# A nanobody against an L,D-transpeptidase domain

The surface covered by this nanobody was made of two neighboring loops, a short strand and the edge of a helix, with exposed leucines and a valine lying among acidic side chains. It belonged to an L,D-TPase catalytic domain-containing protein from Pseudomonadota.

Target sequence: MRIAFLFFIFLLSSCSYEKKNYSLLDVKRIYVDKSERKMFLLDDLDGTVAEYDIRLGTNPIGHKIKEGDGKTPEGKYVITWHNPQSKYYKSIRISYPNSDDRKRAAALGVSPGGDIMVHGVDFASYKHHRQKKDWTAGCIAVDNQDMDEIFYNVKDGTEITIVP

Starting nanobody: QVQLVESGGGLVQAGGSLRLSCAASGFTGIIYFMRWYRQAPGKEREWVAAIRVRRDKKYYADSVKGRFTISRDNAKNTVYLQMNSLKPEDTAVYYCNVKIIDGGGTKYSYWGQGTQVTVSA

Predicted complex (target, then binder):
């Protein structure tokens, strides 16, 4: 009974998880075009395997310099962590600030900020997101369906390049 | 035996059109992704277009956007590339790629042998 019960719970969880976590994309890197408000998942031959509409920080032009500036970072980073229980549905963490970001912020006497994510939306943010307005503090926001696909197909360590 | 049969290549004058086909057979499972790549002499293979079967979403390289259209026939397991307003720089061997998932969840990737497209001035 105890082993059968654990097996039953695992099978139900595994079946639901397999349907939702049915990974079909071979993702090598992520490419974000800020000016076009697009995120691309790319394979090992730089072919597009997925494309998503995104929203940026409220001050979207230029590279993030300091905490609170509302800017979305630019440059080369990596995905460092997955959070299935985000305030914004699900999230993956971008490795901002890197060493150059930290040096620049230190020279200016400011905090570079951190916790820059690709994430979904919550109830409070949904109005702006639906109106295609940039609404984050610097994170990259996507629809929740898109976030599910990103979350289950992008591994920690995946490169992300963010261009103006 | 899994086979990808590409057809529709040939010689065409600039401004002309060609339609490439790639028919997949001899497999079990479901095709979930179909793509076109091309390789010109002395250049690296470059991505041209892709279609996600389940979502029916289509993607194009910037160099062909507005001129090329990818499509598929579900019943025939065939992907097409309609190439309009062809330019000499479209001259290349065009390769079909198909991604398949079997009943056990194993993923496979198959490439065709390529079909030559030559666009003369």
């Amino acid at each position: 009974m105890r082993i059968a019960f654990l097996f039953f719970i695992f099978l139900l969880s595994s079946c639901s998880y397999e349907k939702k976590n049915y990974s079909l994309l071979d993702v090598k890197r992520i490419y974000v075009d800020k000016s076009e408000r697009k995120m691309f998942l790319l394979d090992d031959l730089d072919g597009t395997v997925a494309e998503y509409d995104i929203r940026l920080g409220t001050n979207p032009i230029g590279h993030k310099i300091k905490e609170g500036d509302g800017k979305t970072p630019e440059g080369k980073y990596v995905i460092t962590w997955h959070n299935p229980q985000s305030k914004y549905y699900k999230s993956i963490r971008i490795s901002y600030p890197n060493s150059d970001d930290r040096k620049r912020a230190a020279a200016l006497g400011v905090s570079p900020g951190g916790d820059i994510m690709v994430h979904g939306v919550d109830f409070a943010s949904y109005k702006h997101h639906r109106q295609k307005k940039d609404w984050t503090a610097g994170c990259i926001a996507v629809d929740n369906q898109d976030m599910d696909e990103i979350f289950y197909n992008v591994k920690d360590g995946t490169e992300i390049t963010i261009v103006p | 035996q899994v086979q990808l049969v590409e057809s529709g290549g040939g010689l065409v004058q600039a401004g002309g059109s060609l339609r490439l086909s790639c028919a997949a057979s001899g497999f079990t499972g479901i095709i979930y992704f179909m793509r076109w790549y091309r390789q010109a002499p002395g250049k690296e293979r470059e991505w041209v277009a892709a279609i996600r079967v389940r979502r029916d979403k289509k993607y194009y390289a910037d160099s062909v956007k507005g001129r090329f259209t990818i499509s598929r026939d579900n019943a025939k397991n065939t992907v097409y590339l309609q190439m309009n307003s062809l330019k000499p720089e479209d001259t290349a061997v065009y390769y079909c790629n198909v991604k398949i998932i079997d009943g056990g969840g194993t993923k496979y990737s198959y490439w065709g042998q390529g079909t030559q497209v030559t666009v003369s001035a």

All structures and outcomes described here came from computation, and no affinity was measured. Residues are numbered sequentially along each chain, without an antibody numbering scheme. Each variant was compared with the parent sequence, meaning the best design up to that point.

## The strand and the acidic loop

The first variant combined Y59F and K99A. The binder's Tyr59, in CDR2, had rested along target residues Thr48, Val49, Ala50 and Glu51, while Lys99, in CDR3, had formed a salt bridge with the target's Asp26. In the prediction, the pair seemed highly unfavorable to binding, and it was not kept. No reliable pose emerged. Losing the tyrosine hydroxyl, the charge pair or both could have been responsible.

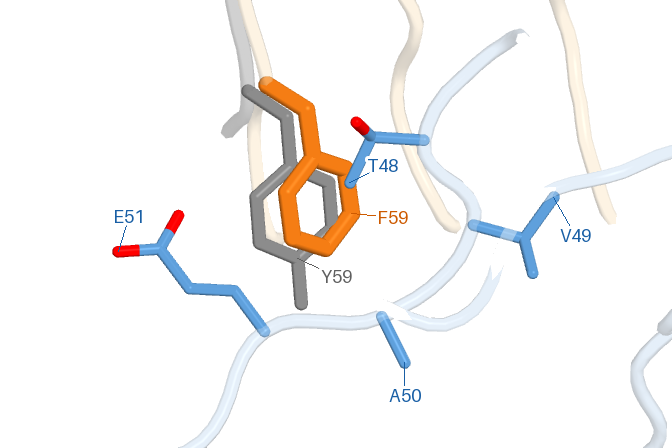
Y59F beside target residues Thr48, Val49, Ala50 and Glu51, with the old side chain in gray, the new one in orange and the target's residues in blue. Throughout, dashed lines are the polar contacts of just the one model drawn; the description keeps to bonds found in a majority of the models.

The next edits were Y32Q and K107E. Tyr32, in CDR1, had lain against the target's Leu24, and Lys107, in CDR3, had bonded to the backbone of target Ser23 and paired with Asp26. Adding these edits was expected to make binding much weaker, so the parent stood. The complex could not be modelled with confidence. Glutamine offered less nonpolar surface to the leucine, and glutamate may have been repelled by the aspartate.

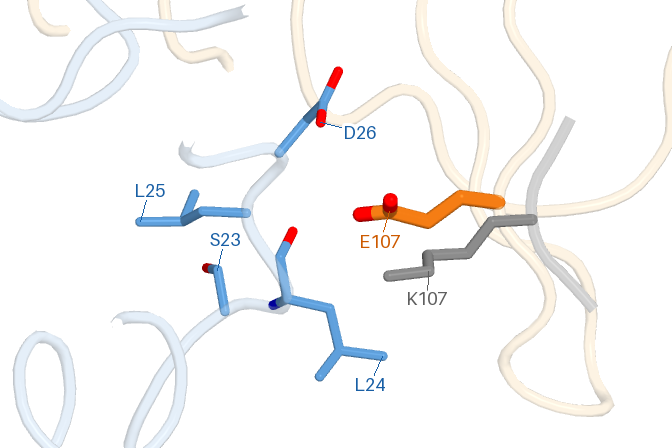
K107E with target residues Ser23, Leu24, Leu25 and Asp26.

## The helix edge and the margins of the site

R52S was tested alone. The binder's Arg52, in CDR2, had leaned on target Leu25 and formed a salt bridge with Glu149 in the helix. Carrying serine, the modelled complex appeared far less stable, and the edit was dropped. There was no dependable pose to inspect, but a short, neutral serine presumably could neither cover the leucine nor pair with the glutamate.

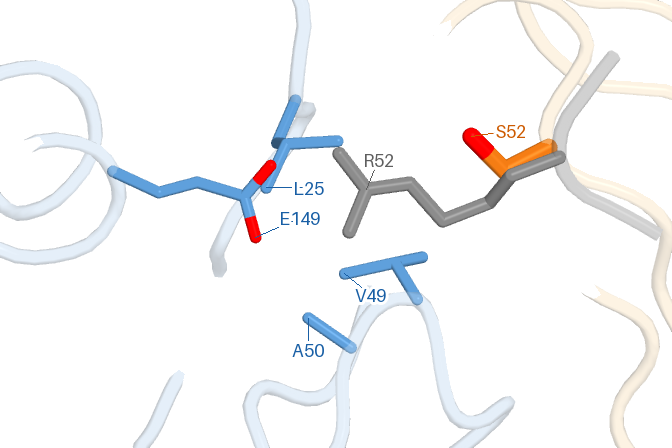
R52S with target residues Leu25, Val49, Ala50 and Glu149.

R54L and I100L came next. Arg54, in CDR2, had only grazed the target's Leu24, and Ile100, in CDR3, had made no lasting contact. Once both were introduced, the predicted interaction strengthened, and this variant became the parent sequence. Leu54 still just brushed Leu24, and Leu100 had no steady partner, so the contacts did not explain the gain.

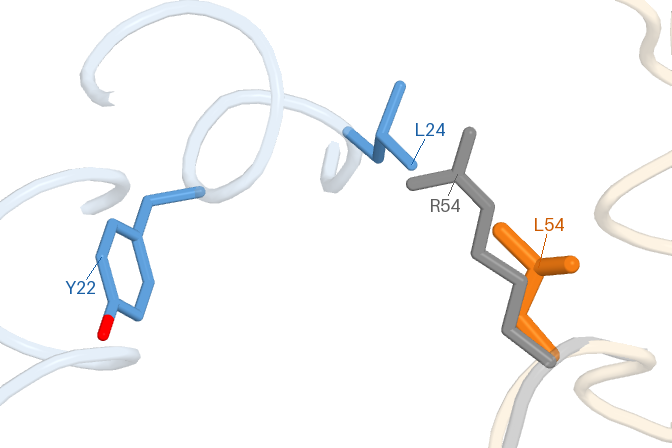
R54L near target residues Tyr22 and Leu24.

## The strand and its surroundings

Y59N was paired with G103A. In this parent, Tyr59 had covered target residues Thr48, Ala50 and Glu51, and Gly103, in CDR3, had lightly touched the target's Lys20. The edits greatly weakened computed binding and were discarded. Asn59 stayed against Thr48 and hydrogen-bonded to Glu51 but left Ala50, while Ala103 made no persistent contact. One hydrogen bond may have been a poor exchange for a broad ring, although the added methyl could also have disturbed CDR3.

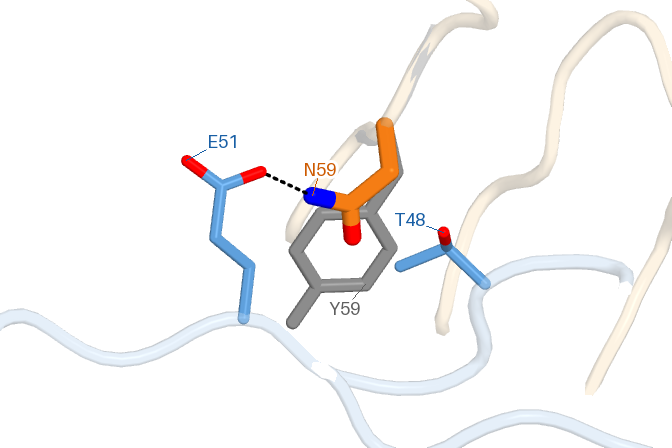
Y59N with target residues Thr48 and Glu51, the old binder superimposed on the new pose.

Another variant carried F33R and R55N. Phe33, in CDR1, had sat against the target's Val49, and Arg55, in CDR2, had paired with Glu149. The model estimated that these edits diminished binding, and the parent was retained. Arg33 kept the Val49 contact, hydrogen-bonded to the backbone of target Leu24 and Leu25, and bridged to Asp26, which also gained a hydrogen bond from the binder's Tyr32. Asn55 lost steady contact with the target. The new polar bonds may not have repaid the cost of stripping water from an arginine beside a valine, but neither edit was isolated.

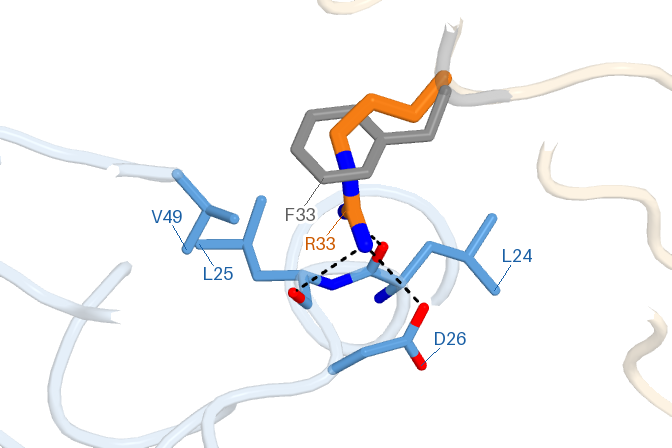
F33R with target residues Leu24, Leu25, Asp26 and Val49, the old binder superimposed on the new pose.

## CDR3 and CDR2 at the borders of the site

K107P was a single edit to a lysine that, in this parent, had hydrogen-bonded to the backbone of target Ser23. The proline seemed favorable to predicted binding and entered the parent sequence. Pro107 settled against the target's Leu24. Elsewhere, the binder's Tyr32 gained a hydrogen bond to the Leu24 backbone, its Arg35 gained a salt bridge with Asp26, and its framework Arg45 replaced Trp111 against target Leu45. A compact, nonpolar ring probably suited the exposed leucine, and it may also have stiffened CDR3.

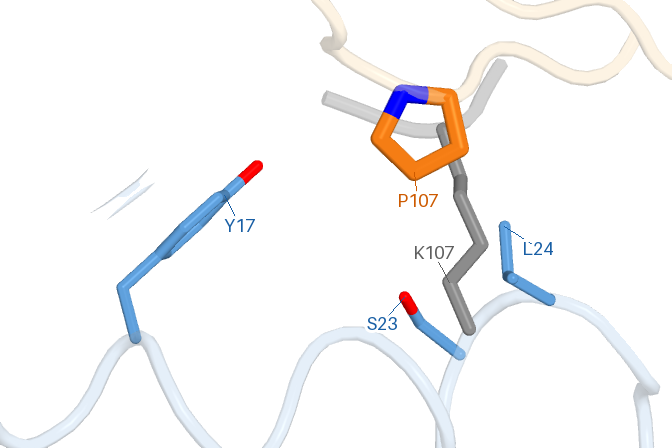
K107P with target residues Tyr17, Ser23 and Leu24, the old binder superimposed on the new pose.

R55G was then combined with I101L. Arg55 had by now been bridging to both Asp146 and Glu149 of the target, and Ile101, in CDR3, had pressed on Leu24. Adding the two edits was expected to make binding tighter, and both were carried forward. Gly55 had no steady contact and Leu101 only skimmed Leu24, but the binder's Arg52 gained a hydrogen bond to the backbone of target Val49. Glycine may have let CDR2 settle closer. The Arg55 salt bridges were evidently dispensable here, which cast suspicion on F33R in the earlier pairing with R55N.

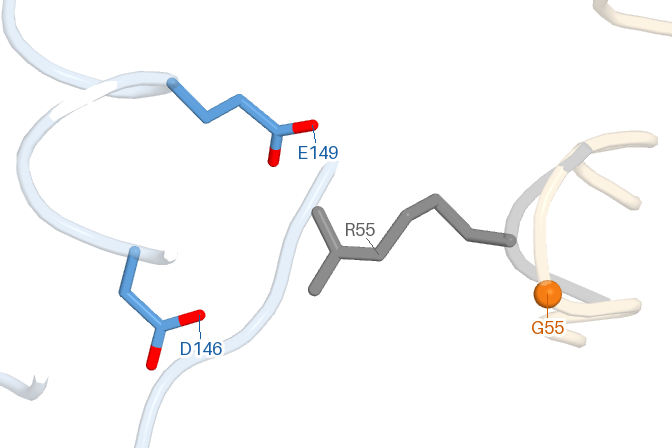
R55G with target residues Asp146 and Glu149.

## The aromatic contacts at Leu24 and Val49

Y32R was tried with L101I. The binder's Tyr32 had both covered target Leu24 and bonded to its backbone, whereas Leu101 had scarcely reached that residue. Carrying these edits, the predicted complex appeared much less stable, and they were set aside. No trustworthy pose was found. Since earlier parents had accommodated Ile101, the likelier cause was the exchange of an aromatic ring for a flexible, charged chain beside the leucine.

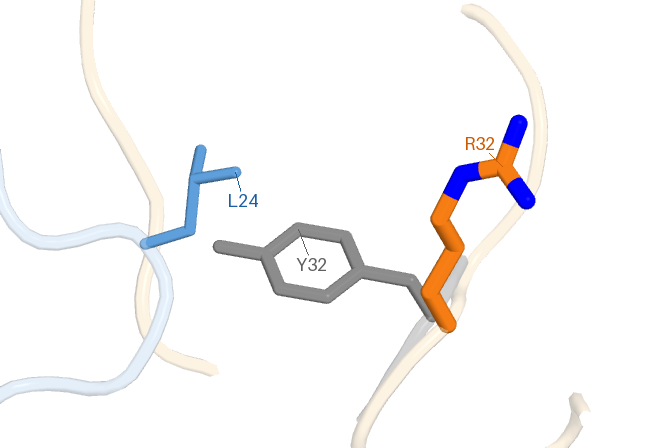
Y32R beside target Leu24, the variant superimposed on the earlier design's pose.

F33M and Y59K replaced two binder rings: Phe33, which had met target Val49, and Tyr59, which had spanned Thr48 through Glu51. Once they were introduced, the computed interaction weakened sharply, leaving the parent in place. The model gave no convincing arrangement of the chains. Lysine could in principle have paired with Glu51, but two flexible side chains probably made a poorer cover for the strand than two flat rings.

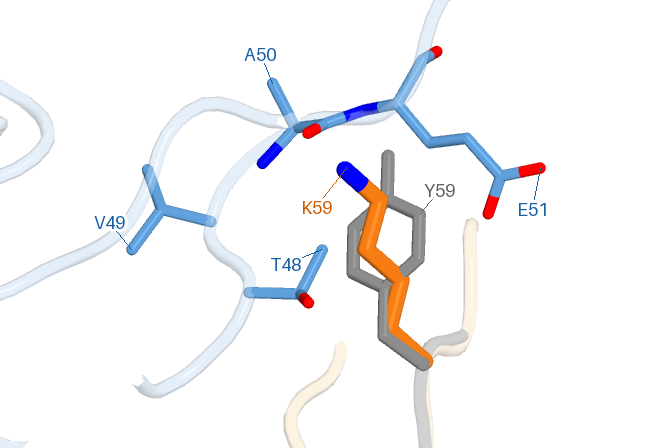
Y59K with target residues Thr48, Val49, Ala50 and Glu51, the variant superimposed on the earlier design's pose.

Y32W changed only the tyrosine that had engaged the side chain and backbone of target Leu24. It severely weakened predicted binding and was not adopted. Trp32 still lay against Leu24, but the backbone hydrogen bond was gone and the binder shifted on the target. Aromatic character alone was therefore insufficient, and the size and hydroxyl of tyrosine probably both mattered.

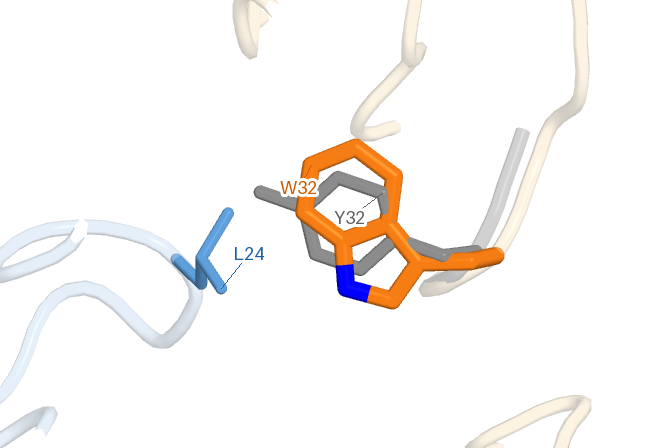
Y32W beside target Leu24, the old binder superimposed on the new pose.

## Charged and nonpolar contacts across the site

R52K was made together with P107Y. Arg52 had touched target Leu25, the Val49 backbone and Glu149, and Pro107 had nestled against Tyr22 and Leu24. The model estimated that the pair reduced binding, so it was not retained. Lys52 preserved all of the arginine's contacts. Tyr107 stayed on Leu24 but met Tyr22 through a backbone hydrogen bond, and the binder's Phe33 reached target Leu25. These contacts gave no clear reason for the decline, though lysine's smaller charged group or a looser CDR3 could have contributed.

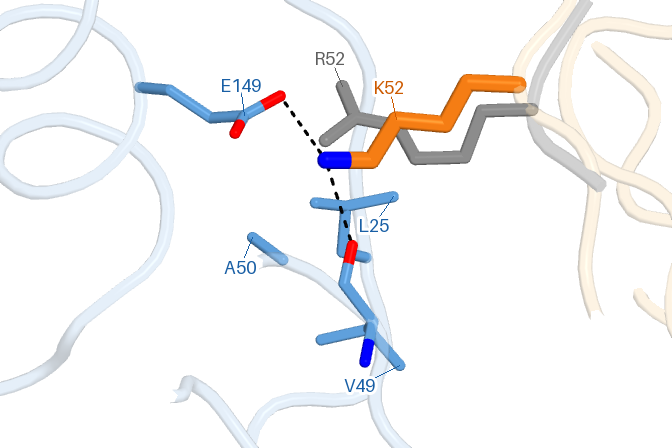
R52K with target residues Leu25, Val49, Ala50 and Glu149.

Y32R returned, this time with Y59W, so that the binder's tyrosines on target Leu24 and on the Thr48 to Glu51 stretch were both replaced. The combination seemed strongly unfavorable to computed binding and was abandoned. Its pose remained uncertain. Because Y32R had already appeared in a large predicted loss, little could be concluded about tryptophan at position 59.

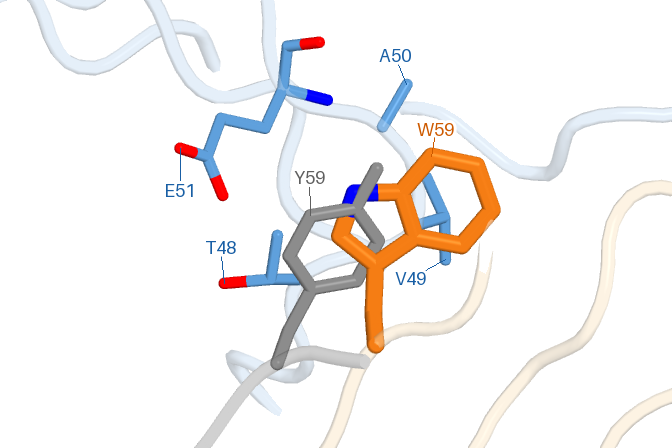
Y59W with target residues Thr48, Val49, Ala50 and Glu51.

Y32V and R35F both lay in CDR1, where Tyr32 had held target Leu24 and Arg35 had bridged Asp26 and Asp43. Adding them was expected to make binding far weaker, and the parent was unchanged. No credible complex was obtained. A valine side chain could not supply the tyrosine's hydrogen bond, and phenylalanine would have deprived two aspartates of a positive partner, so either edit might have sufficed.

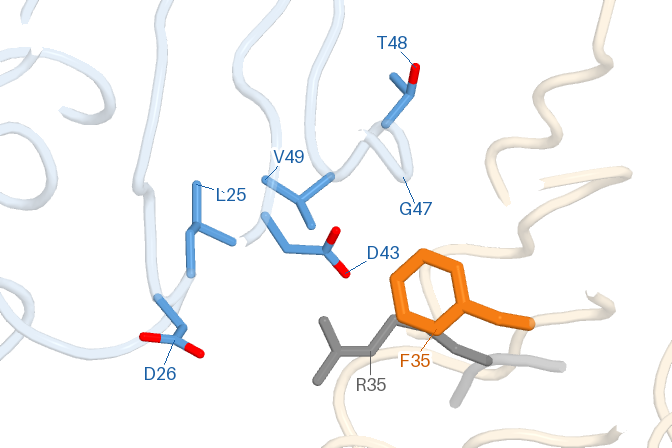
R35F with target residues Leu25, Asp26, Asp43, Gly47, Thr48 and Val49.

F33L and P107V altered the binder's phenylalanine on target Val49 and its proline on Tyr22 and Leu24. Carrying them, the modelled complex appeared about as stable as the parent, which was kept. Leu33 only brushed Val49, and Val107 held Leu24 but no longer rested on Tyr22. Both positions seemed to tolerate these nonpolar substitutes, at least in combination.

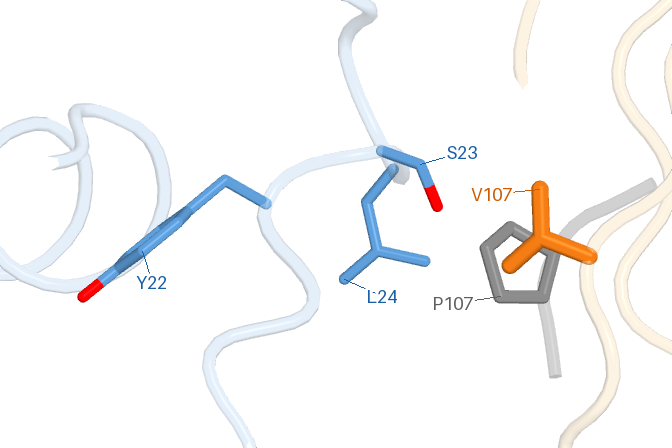
P107V with target residues Tyr22, Ser23 and Leu24.

## What the target asked of a binder

The best design carried R54L, R55G, I100L, I101L and K107P. It was predicted to bind far better than the starting nanobody, with a confidently modelled interface.

Final nanobody: QVQLVESGGGLVQAGGSLRLSCAASGFTGIIYFMRWYRQAPGKEREWVAAIRVLGDKKYYADSVKGRFTISRDNAKNTVYLQMNSLKPEDTAVYYCNVKLLDGGGTPYSYWGQGTQVTVSA

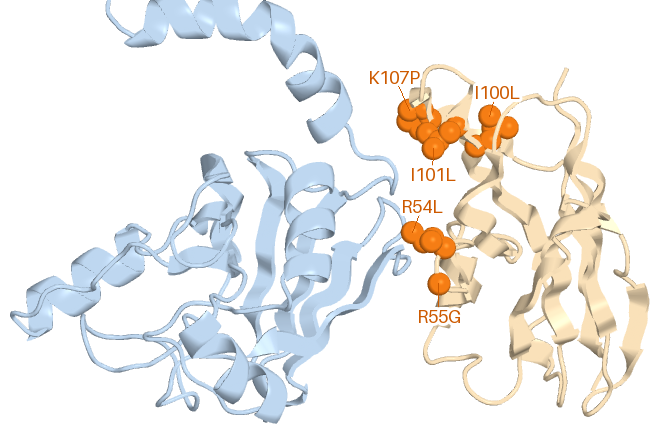
The whole final complex, with the target in pale blue, the binder in pale orange and the side chains that differ from the start as orange spheres.

The predictions favored tyrosine at binder position 32, against the side chain and backbone of target Leu24, and at position 59, along Thr48 to Glu51. Every variant that replaced either fared much worse, although only Y32W did so without a second edit. Nonpolar residues were preferred at position 33, over target Val49, and at position 107, where proline met Tyr22 and Leu24. The framework completed the interface, with Tyr37 bonded to target Asp43, Tyr37 and Arg45 against Leu45, and Trp47 over Gly47 and Thr48.

Positive charge was favored at particular places: the binder's Arg52 reaching target Glu149, Arg35 serving Asp26 and Asp43, and Lys99 pairing with Asp26. The evidence was direct only for Arg52, and the charges at binder positions 54, 55 and 107 could be given up. The predictions argued against shortening Arg52 to serine or enlarging Tyr32 to tryptophan and, less directly, against trading the aromatic contacts for charged or small polar side chains, even when these made new hydrogen bonds.